# Substitutions in a minibinder against isochorismate pyruvate lyase

A loop phenylalanine, flanked by acidic residues and a neighboring helix, marks the site examined here on isochorismate pyruvate lyase from the Cyanobacteriota/Melainabacteria group. The binder is a 65-residue minibinder. All structures and binding effects are model predictions and may differ from what experiments would show.

Target sequence: MTFYRHFTATEWEPKVGYCRALRAENFIYLSGTAPIDEDGNTFAPGDAYAQACRCFEIIRDTLQAMGSGLHQTVRTRMYVTDISQWQAFGKAHQEFFGEHPPVTTMVEVKALIAPDMLIEVEAEAIA

Starting binder sequence: QEYVEIVVKSDDEEELRRIAREIADILVKAGFEKVSKRPKQYRSDDYQAYFIFPPNRLVVIIRRR

Predicted structure:
């Protein structure tokens, strides 16, 4: 089985030893996606809906680079720092995945890598 | 607490991109500057504007910095 790894131009991928996405035949696994702008800063601090949307936009771009799309996503996991904002995260998730809904999990975690990150999203797809 | 949301729904992606450009042009005339191309983001002294593209829609959020 051949593994195709997609990398972005971040310094963290080689320093930590991970890729943005990995494809094995039709199975696609994405690393956790943080809501970052093109400079690597947290997008839309304080806005749960906008941060979730940003994560899903990055996931869409990553899937397209792997020859897939949002419609082929089978699982999402949302790691959030304030579960009381689940409706804002859920609104974003419905807007991006509602036509082809994946299985999903949302759980609260103590912290993400930056203090102004409200959400990080893990995704899997089958092309 | 100043928060403005503009939502445009369309199944025509090119139309959404054109409307986003028109909104961005209005923001520039109002004193905003481009901060980022991807994600599309503009900023003035007091406000910032985020452009988000869910499937079949454009969402522009303008809020105080």
């Amino acid at each position: 089985m051949t593994f195709y790894r997609h990398f972005t131009a971040t310094e963290w991928e080689p320093k930590v030893g991970y890729c943005r996405a990995l494809r094995a035949e039709n199975f696609i696994y994405l690393s956790g996606t943080a809501p970052i702008d093109e400079d690597g800063n947290t997008f839309a601090p304080g806005d749960a809906y906008a941060q979730a949307c940003r994560c899903f936009e990055i996931i869409r771009d990553t899937l397209q680079a792997m020859g897939s799309g949002l419609h082929q996503t089978v699982r999402t996991r949302m790691y959030v720092t304030d579960i009381s904002q689940w409706q804002a995260f859920g609104k974003a998730h419905q807007e991006f995945f509602g036509e082809h809904p994946p299985v999903t999990t949302m759980v609260e975690v103590k912290a993400l890598i930056a203090p102004d990150m409200l959400i990080e999203v893990e995704a899997e797809a089958i092309a | 607490q100043e928060y403005v949301e503009i939502v445009v729904k369309s199944d025509d992606e090119e139309e959404l991109r054109r409307i986003a450009r028109e909104i961005a042009d209005i923001l520039v005339k109002a004193g905003f500057e481009k901060v980022s191309k991807r994600p599309k983001q503009y900023r003035s002294d007091d406000y910032q504007a985020y452009f988000i593209f869910p499937p079949n829609r454009l969402v522009v959020i303008i809020r105080r910095r």

Initially, binder Pro39 and Tyr50 rest against that phenylalanine, target Phe43, while binder Ile52 meets target Ala50 and Cys53 on the helix. Each mutant is made from, and compared with, the best binder design so far, called the parent sequence. Substituted residues always belong to the binder.

## Tyr3 to Arg

Tyr3 to Arg, in the first strand, is predicted to favor binding. The tyrosine only grazes target Asp47, whereas the long, positive arginine forms a salt bridge with it, a plausible source of the gain. Binder Gln41 also picks up contacts with target Asp37 and Phe43. This mutant becomes the parent sequence.

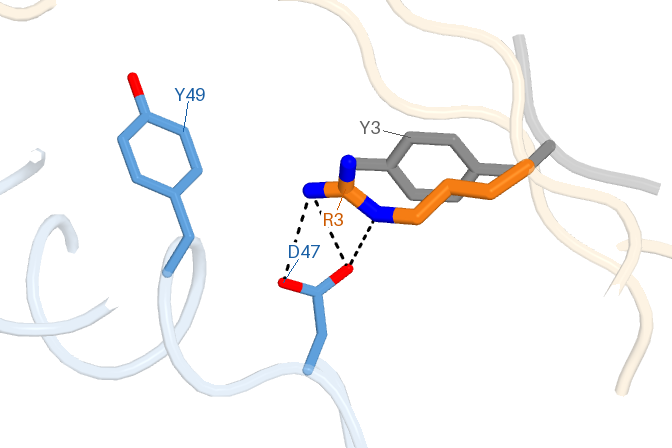
Tyr3 to Arg near target Asp47 and Tyr49, with the old side chain gray, the new one orange and target residues blue. Only one of the repeated predictions is pictured each time, with dashes for its possible hydrogen bonds; a bond that most other predictions lack is treated as absent in the text.

## Arg3 to Tyr, Arg38 to Ser and Ile52 to Val

This mutant is predicted to perform on par with the parent sequence, which is retained. Ser38 preserves a backbone hydrogen bond with target Glu38, and Val52, in the fourth strand, touches target Phe43, Ala50 and Cys53 as isoleucine does. The salt bridge to target Asp47 disappears, and the contacts do not establish what offsets it.

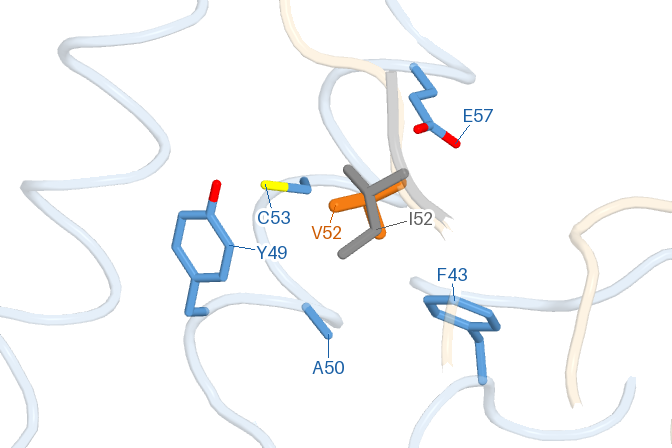
Ile52 to Val near target Phe43, Ala50 and Cys53.

## Arg38 to Asp

Versus the parent sequence, this mutant is modelled as probably an equally good binder and is not kept. Aspartate gives up the hydrogen bonds between this loop position and target Glu38, suggesting that they contribute little.

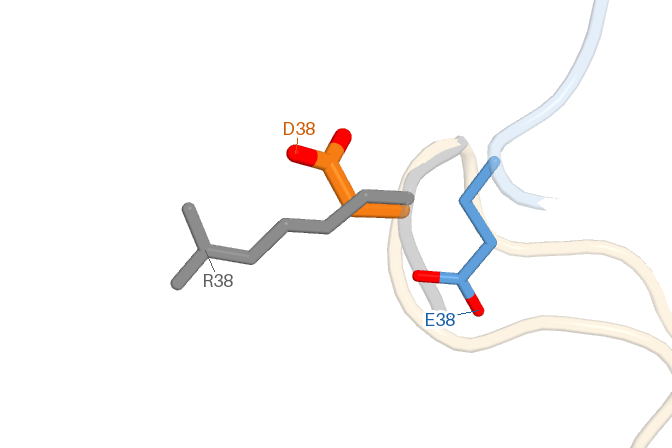
Arg38 to Asp beside target Glu38.

## Lys37 to His, Phe51 to Ile and Pro54 to Asn

Predicted binding after these substitutions is greatly reduced. In the parent sequence, Lys37 makes a backbone hydrogen bond to target Glu38, Phe51 skims target Phe43, and Pro54 lies against target Phe96. Replacing proline may loosen its loop, but the mutant cannot be placed reliably on the target, so the cause is unresolved.

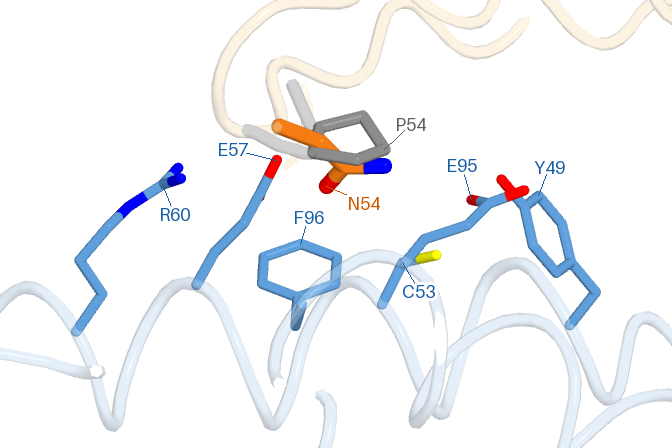
Pro54 to Asn, laid onto the parent sequence's pose, near target Glu57, Glu95 and Phe96.

## Val35 to Gly, Ile52 to Trp and Pro55 to Met

With these substitutions applied, binding is expected to be much weaker. Trp52 leaves target Ala50 for Arg54 and Glu57, while Met55 leaves target Phe96 for Leu70, His71 and Glu99. The binder shifts, and its Arg3 loses target Asp47 and approaches the like-charged target Lys91. Tryptophan may be too bulky here, although Gly35, which has no steady target contact, could also destabilize the second strand.

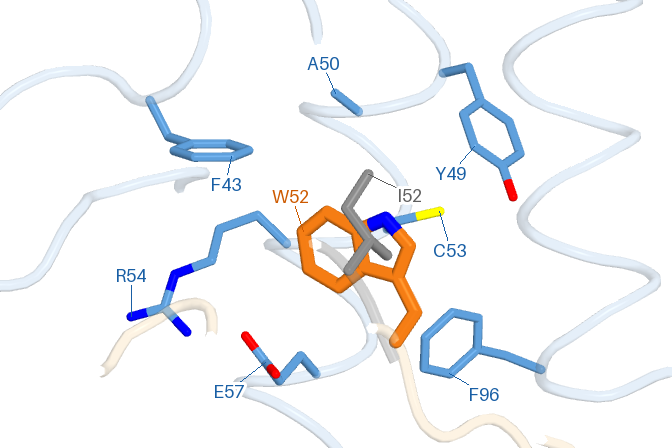
Ile52 to Trp near target Phe43, Cys53, Arg54 and Glu57.

## Arg38 to Asn, Ile52 to Phe and Val59 to Phe

These substitutions are predicted to strongly disfavor binding. Asn38 adds hydrogen bonding to target Arg54, Phe52 extends to target Arg54 and Glu57, and Phe59 meets target Tyr49. However, binder Gln41 loses target Asp37 and Phe43. The larger rings may gain local contact at the expense of the overall fit.

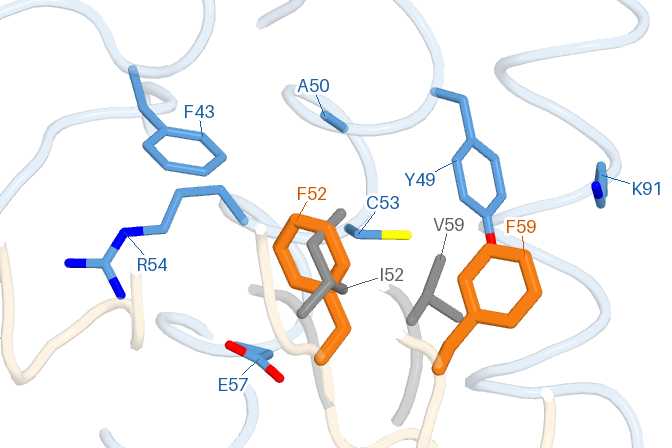
Ile52 to Phe and Val59 to Phe near target Phe43, Tyr49 and Cys53.

## Arg38 to His, Tyr50 to Met and Val59 to Met

In the model, this mutant performs far worse than the parent sequence. His38 keeps a backbone hydrogen bond with target Glu38, Met50 still touches target Phe43 and Ala44, and Met59 reaches target Tyr49. Binder Gln41 loses its hydrogen bond to target Asp37. These modest changes hardly explain the drop, though flexible methionine may replace a flat ring poorly at position 50.

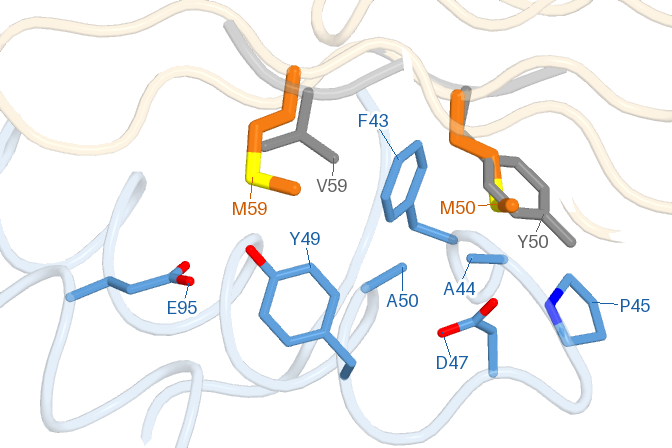
Tyr50 to Met and Val59 to Met near target Phe43, Ala44 and Tyr49.

## Arg38 to His, Gln41 to Val and Pro55 to Met

Versus the parent sequence, this mutant is predicted to be the weaker binder. His38 retains part of the hydrogen bonding to target Glu38, and Met55 adds target Leu70 and a backbone hydrogen bond with target Glu95. Val41, in the third strand, still touches target Phe43 but has no amide side chain to bond with target Asp37, which may contribute to the loss.

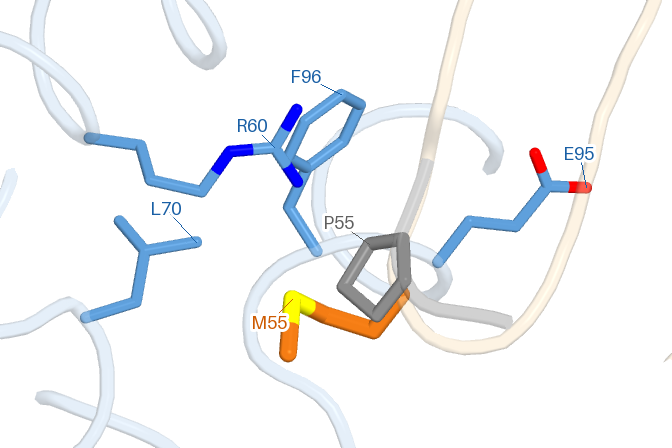
Pro55 to Met near target Leu70, Glu95 and Phe96.

## Arg38 to His

Computed binding after Arg38 to His alone is tentatively unchanged, and the parent sequence stays. Hydrogen bonds to target Glu38 give way to glancing contact with target Glu38 and Arg54. The losses in the two preceding mutants therefore probably involve their other substitutions.

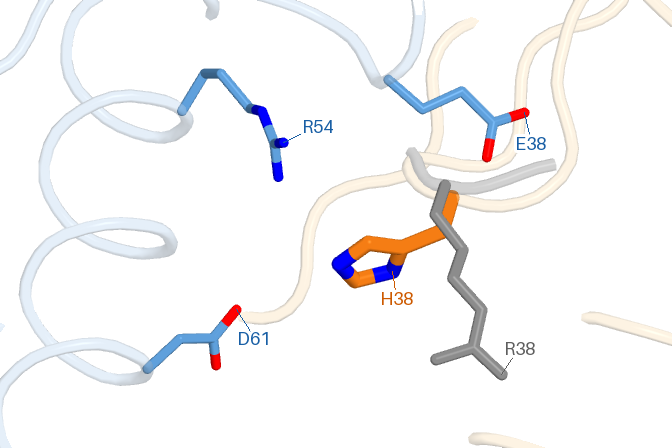
Arg38 to His near target Glu38, Arg54 and Asp61.

## Lys37 to Arg

With Lys37 to Arg applied, binding is expected to be maintained. The loop keeps its positive charge and its backbone hydrogen bond to target Glu38, consistent with a conservative exchange. The substitution is not carried forward.

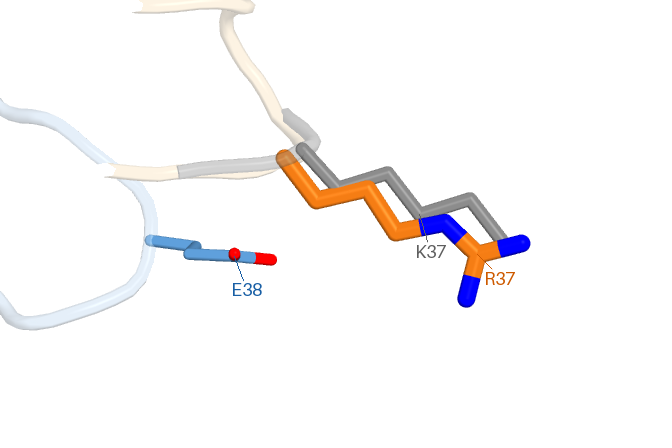
Lys37 to Arg beside target Glu38.

## Arg3 to Tyr, Pro39 to Gly and Gln41 to Glu

Together these substitutions strongly disfavor predicted binding. Gly39 lacks the proline ring that nestles against target Asp37, Phe43 and Arg54. Glu41 replaces a hydrogen bond to target Asp37 with a close pairing of negative charges, and Tyr3 forfeits the salt bridge to target Asp47. Because Tyr3 is tolerated in an earlier combination, lost packing and repulsion are the likelier causes.

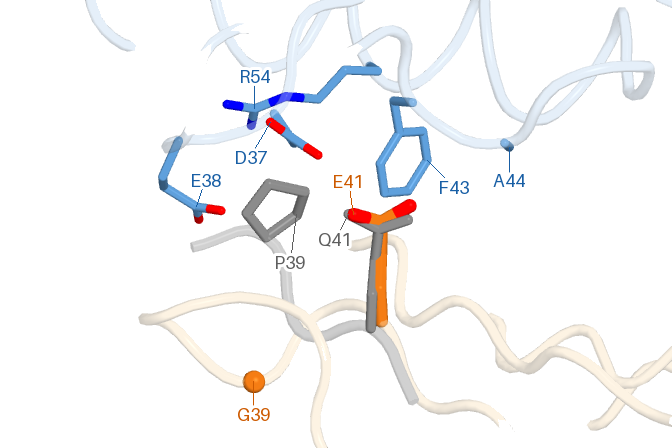
Gln41 to Glu and Pro39 to Gly near target Asp37, Phe43 and Arg54.

## Ile52 to Met, Asn56 to Arg and Arg65 to Gln

This mutant is computed to perform better than the parent sequence and replaces it. Flexible Met52 keeps isoleucine's contacts and adds target Tyr49, which binder Val59 now also engages. Arg56 forms a salt bridge with target Glu99 from a previously unengaged loop position. Position 65 has no steady contact in either form. Added packing and charge pairing could both help, but neither is isolated.

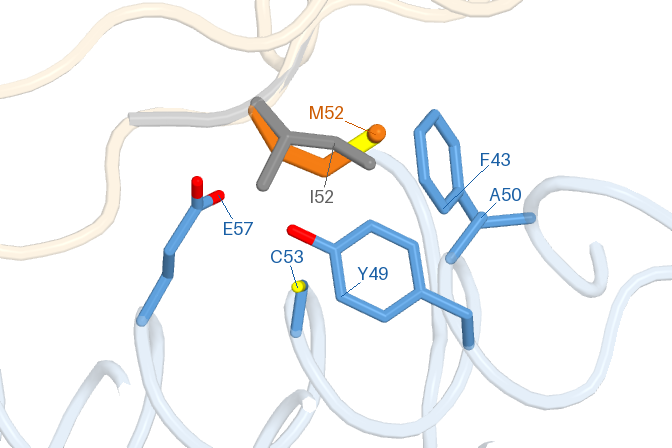
Ile52 to Met near target Phe43, Tyr49, Ala50 and Cys53.

## Tyr50 to Leu, Phe51 to Ala and Pro54 to Ala

Versus the new parent sequence, this mutant is modelled as the weaker binder. Leu50 keeps target Phe43 but loses target Ala44, and binder Arg63 loses its hydrogen bond to target Gly46. Position 51 remains peripheral, while Ala54 retains target Phe96 and adds target Glu95. Removing adjacent aromatic rings from the fourth strand may weaken either the interface or the binder's own fold.

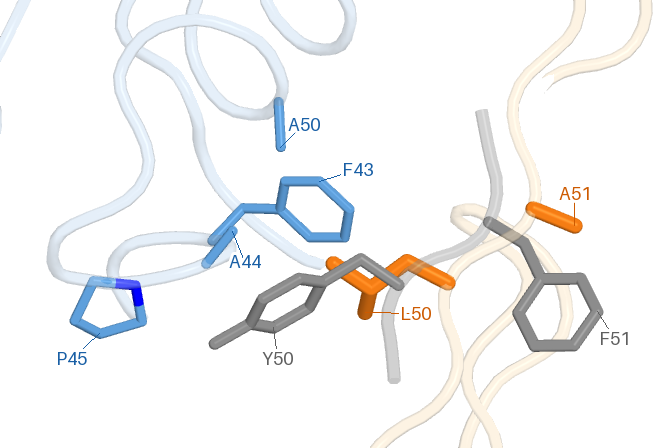
Tyr50 to Leu and Phe51 to Ala near target Phe43 and Ala44.

## Arg56 to Ile

Predicted binding after Arg56 to Ile is tentatively unchanged, and Arg56 stays. Isoleucine loses the salt bridge to target Glu99 and makes no lasting contact of its own. That bridge alone is thus unlikely to explain the earlier gain.

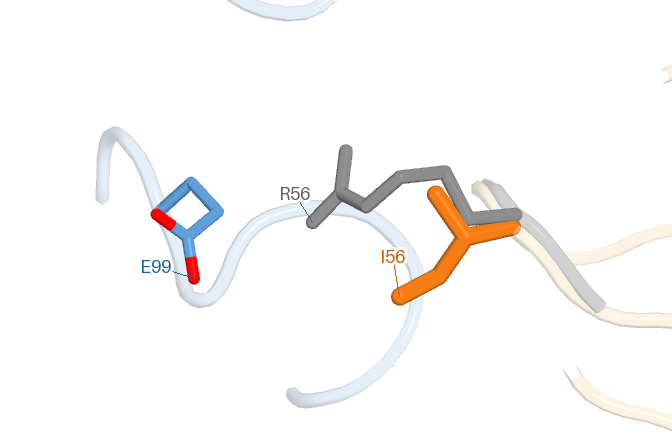
Arg56 to Ile near target Glu99.

## Met52 to Val, Pro55 to Met and Gln65 to Arg

With these substitutions applied, modelled binding is about the same, and the parent sequence is retained. Val52 loses target Tyr49 and Ala50, while Met55 gains target Leu70 and a backbone hydrogen bond with target Glu95. Position 65 remains unengaged. The changes may cancel, or each may matter little.

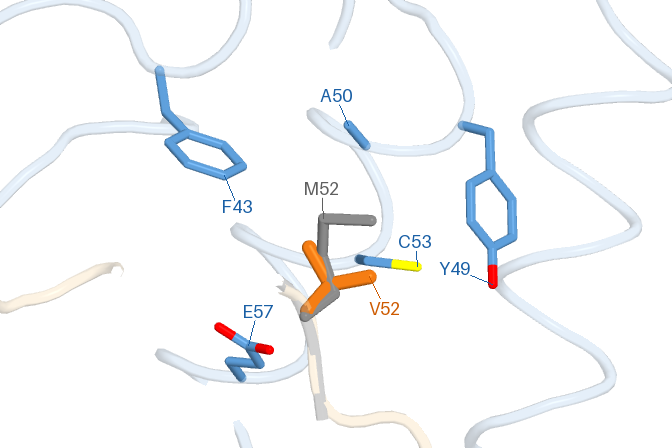
Met52 to Val near target Phe43, Tyr49, Ala50 and Cys53.

## Arg38 to Asn, Met52 to Phe and Gln65 to Phe

This combination is predicted to disfavor binding. Asn38 trades target Glu38 for target Arg54, Phe52 trades target Tyr49 for target Glu57, and Phe65 makes no stable contact. As in the earlier mutant containing Asn38 and Phe52, binder Gln41 separates from target Phe43. Crowding by the ring is plausible, but its effect cannot be separated from that of Asn38.

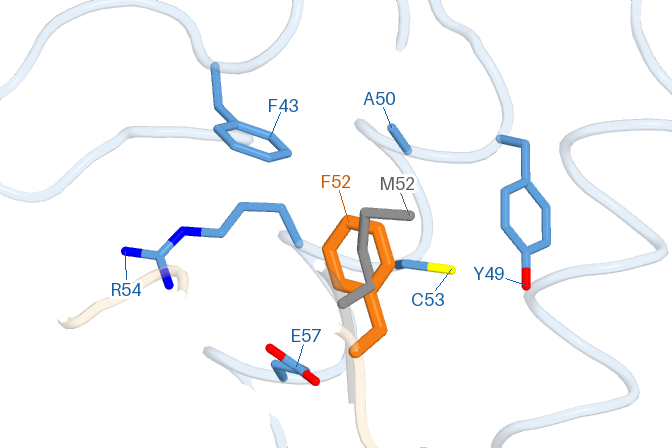
Met52 to Phe near target Phe43, Cys53 and Glu57.

## Arg56 to Lys

This mutant is expected to perform on par with the parent sequence and is not adopted. The shorter lysine keeps the charge but not the salt bridge to target Glu99, again suggesting that this pairing is dispensable.

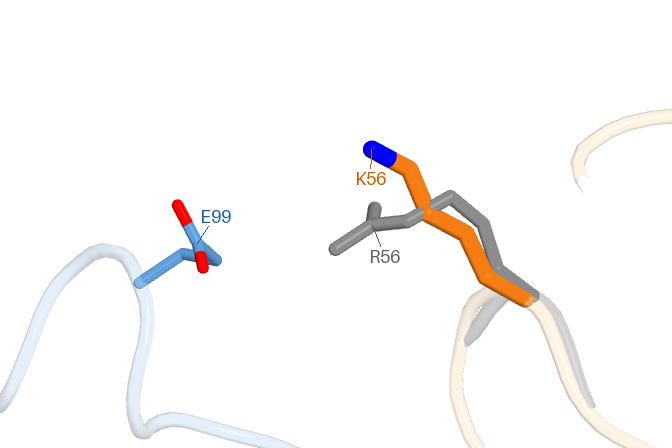
Arg56 to Lys near target Glu99.

## Tyr50 to Phe, Met52 to Val and Pro55 to Val

Versus the parent sequence, this mutant is predicted to be the stronger binder, and it is carried forward. Phe50 keeps target Phe43 and Ala44 and adds target Asp47 and Ala50. Val52 gives up only target Tyr49, while Val55 retains target Phe96 and gains a backbone hydrogen bond with target Glu95.

Without its hydroxyl, the ring at position 50 may settle closer, and valine at 55 supplies a backbone NH that proline lacks. Val52 and a similar backbone bond also occur in an earlier neutral mutant, which points toward Phe50 or the Val55 side chain without isolating either.

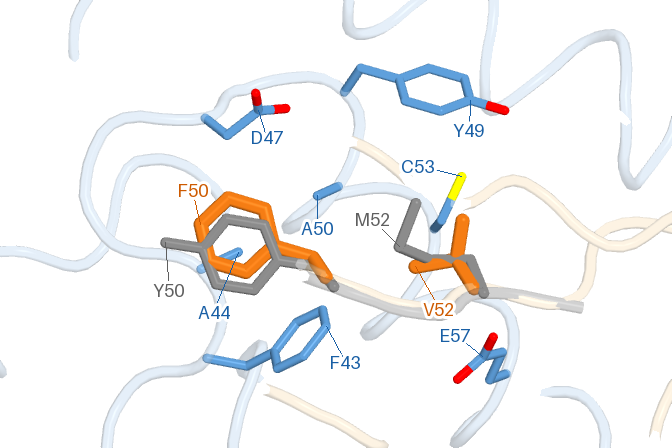
Met52 to Val and Tyr50 to Phe near target Phe43, Ala44, Asp47 and Ala50.

## Lys37 to Asn, Pro39 to Tyr and Val52 to Tyr

Computed binding after these substitutions is sharply reduced, and they are discarded. In the parent sequence, Lys37 bonds to target Glu38, and compact Pro39 and Val52 both touch target Phe43. Two tyrosines may overfill this region, but no dependable binding geometry emerges to confirm it.

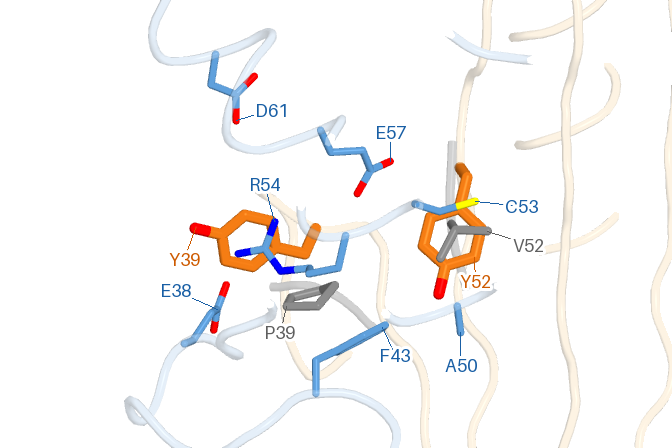
Val52 to Tyr and Pro39 to Tyr near target Phe43, Cys53 and Arg54.

## The resulting design

The best design combines Tyr3 to Arg, Tyr50 to Phe, Ile52 to Val, Pro55 to Val, Asn56 to Arg and Arg65 to Gln. It is predicted to bind far better than the starting sequence, with a confidently modelled interface.

Final binder sequence: QERVEIVVKSDDEEELRRIAREIADILVKAGFEKVSKRPKQYRSDDYQAFFVFPVRRLVVIIRRQ

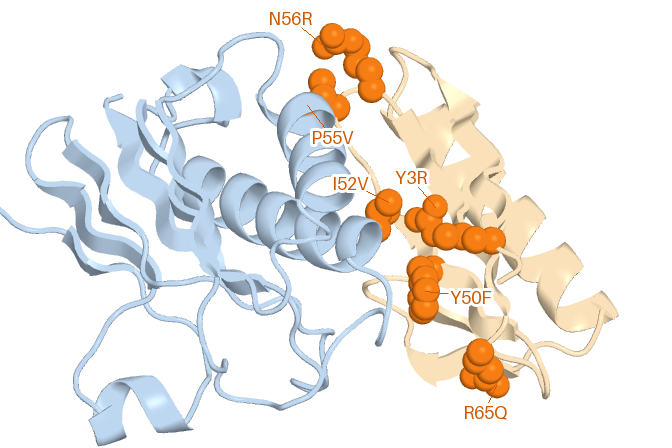
The final complex, with the target pale blue, the binder pale orange and side chains that differ from the start as orange spheres.

## What the target wants from a binder

The predictions favor a closely fitted nonpolar center around target Phe43, Ala50 and Cys53. The binder supplies proline at 39, an aromatic ring at 50 (phenylalanine in the best design), and valine, isoleucine or methionine at 52, with neutral, polar Gln41 alongside. Binder Pro54 and Val55 cover target Phe96, and binder Val59 and Ile61 cover target Tyr49.

At the mostly acidic rim, the predictions favor complementary charge. Binder Arg3, opposite target Asp47, is the only gain isolated by a single substitution. Binder Glu5, Arg57 and Arg63 pair with target Lys91, Glu95 and Asp47, respectively, but are never varied. Binder positions 38 and 56 tolerate losing their polar contacts.

The predictions disfavor mutants with an aromatic residue at binder position 52, a larger residue at 59, a nonaromatic residue at 50, or replacement of Pro39, Gln41 or Pro54, including an acid at 41 facing target Asp37. These cautions all come from combined substitutions, so the share of each position remains an inference.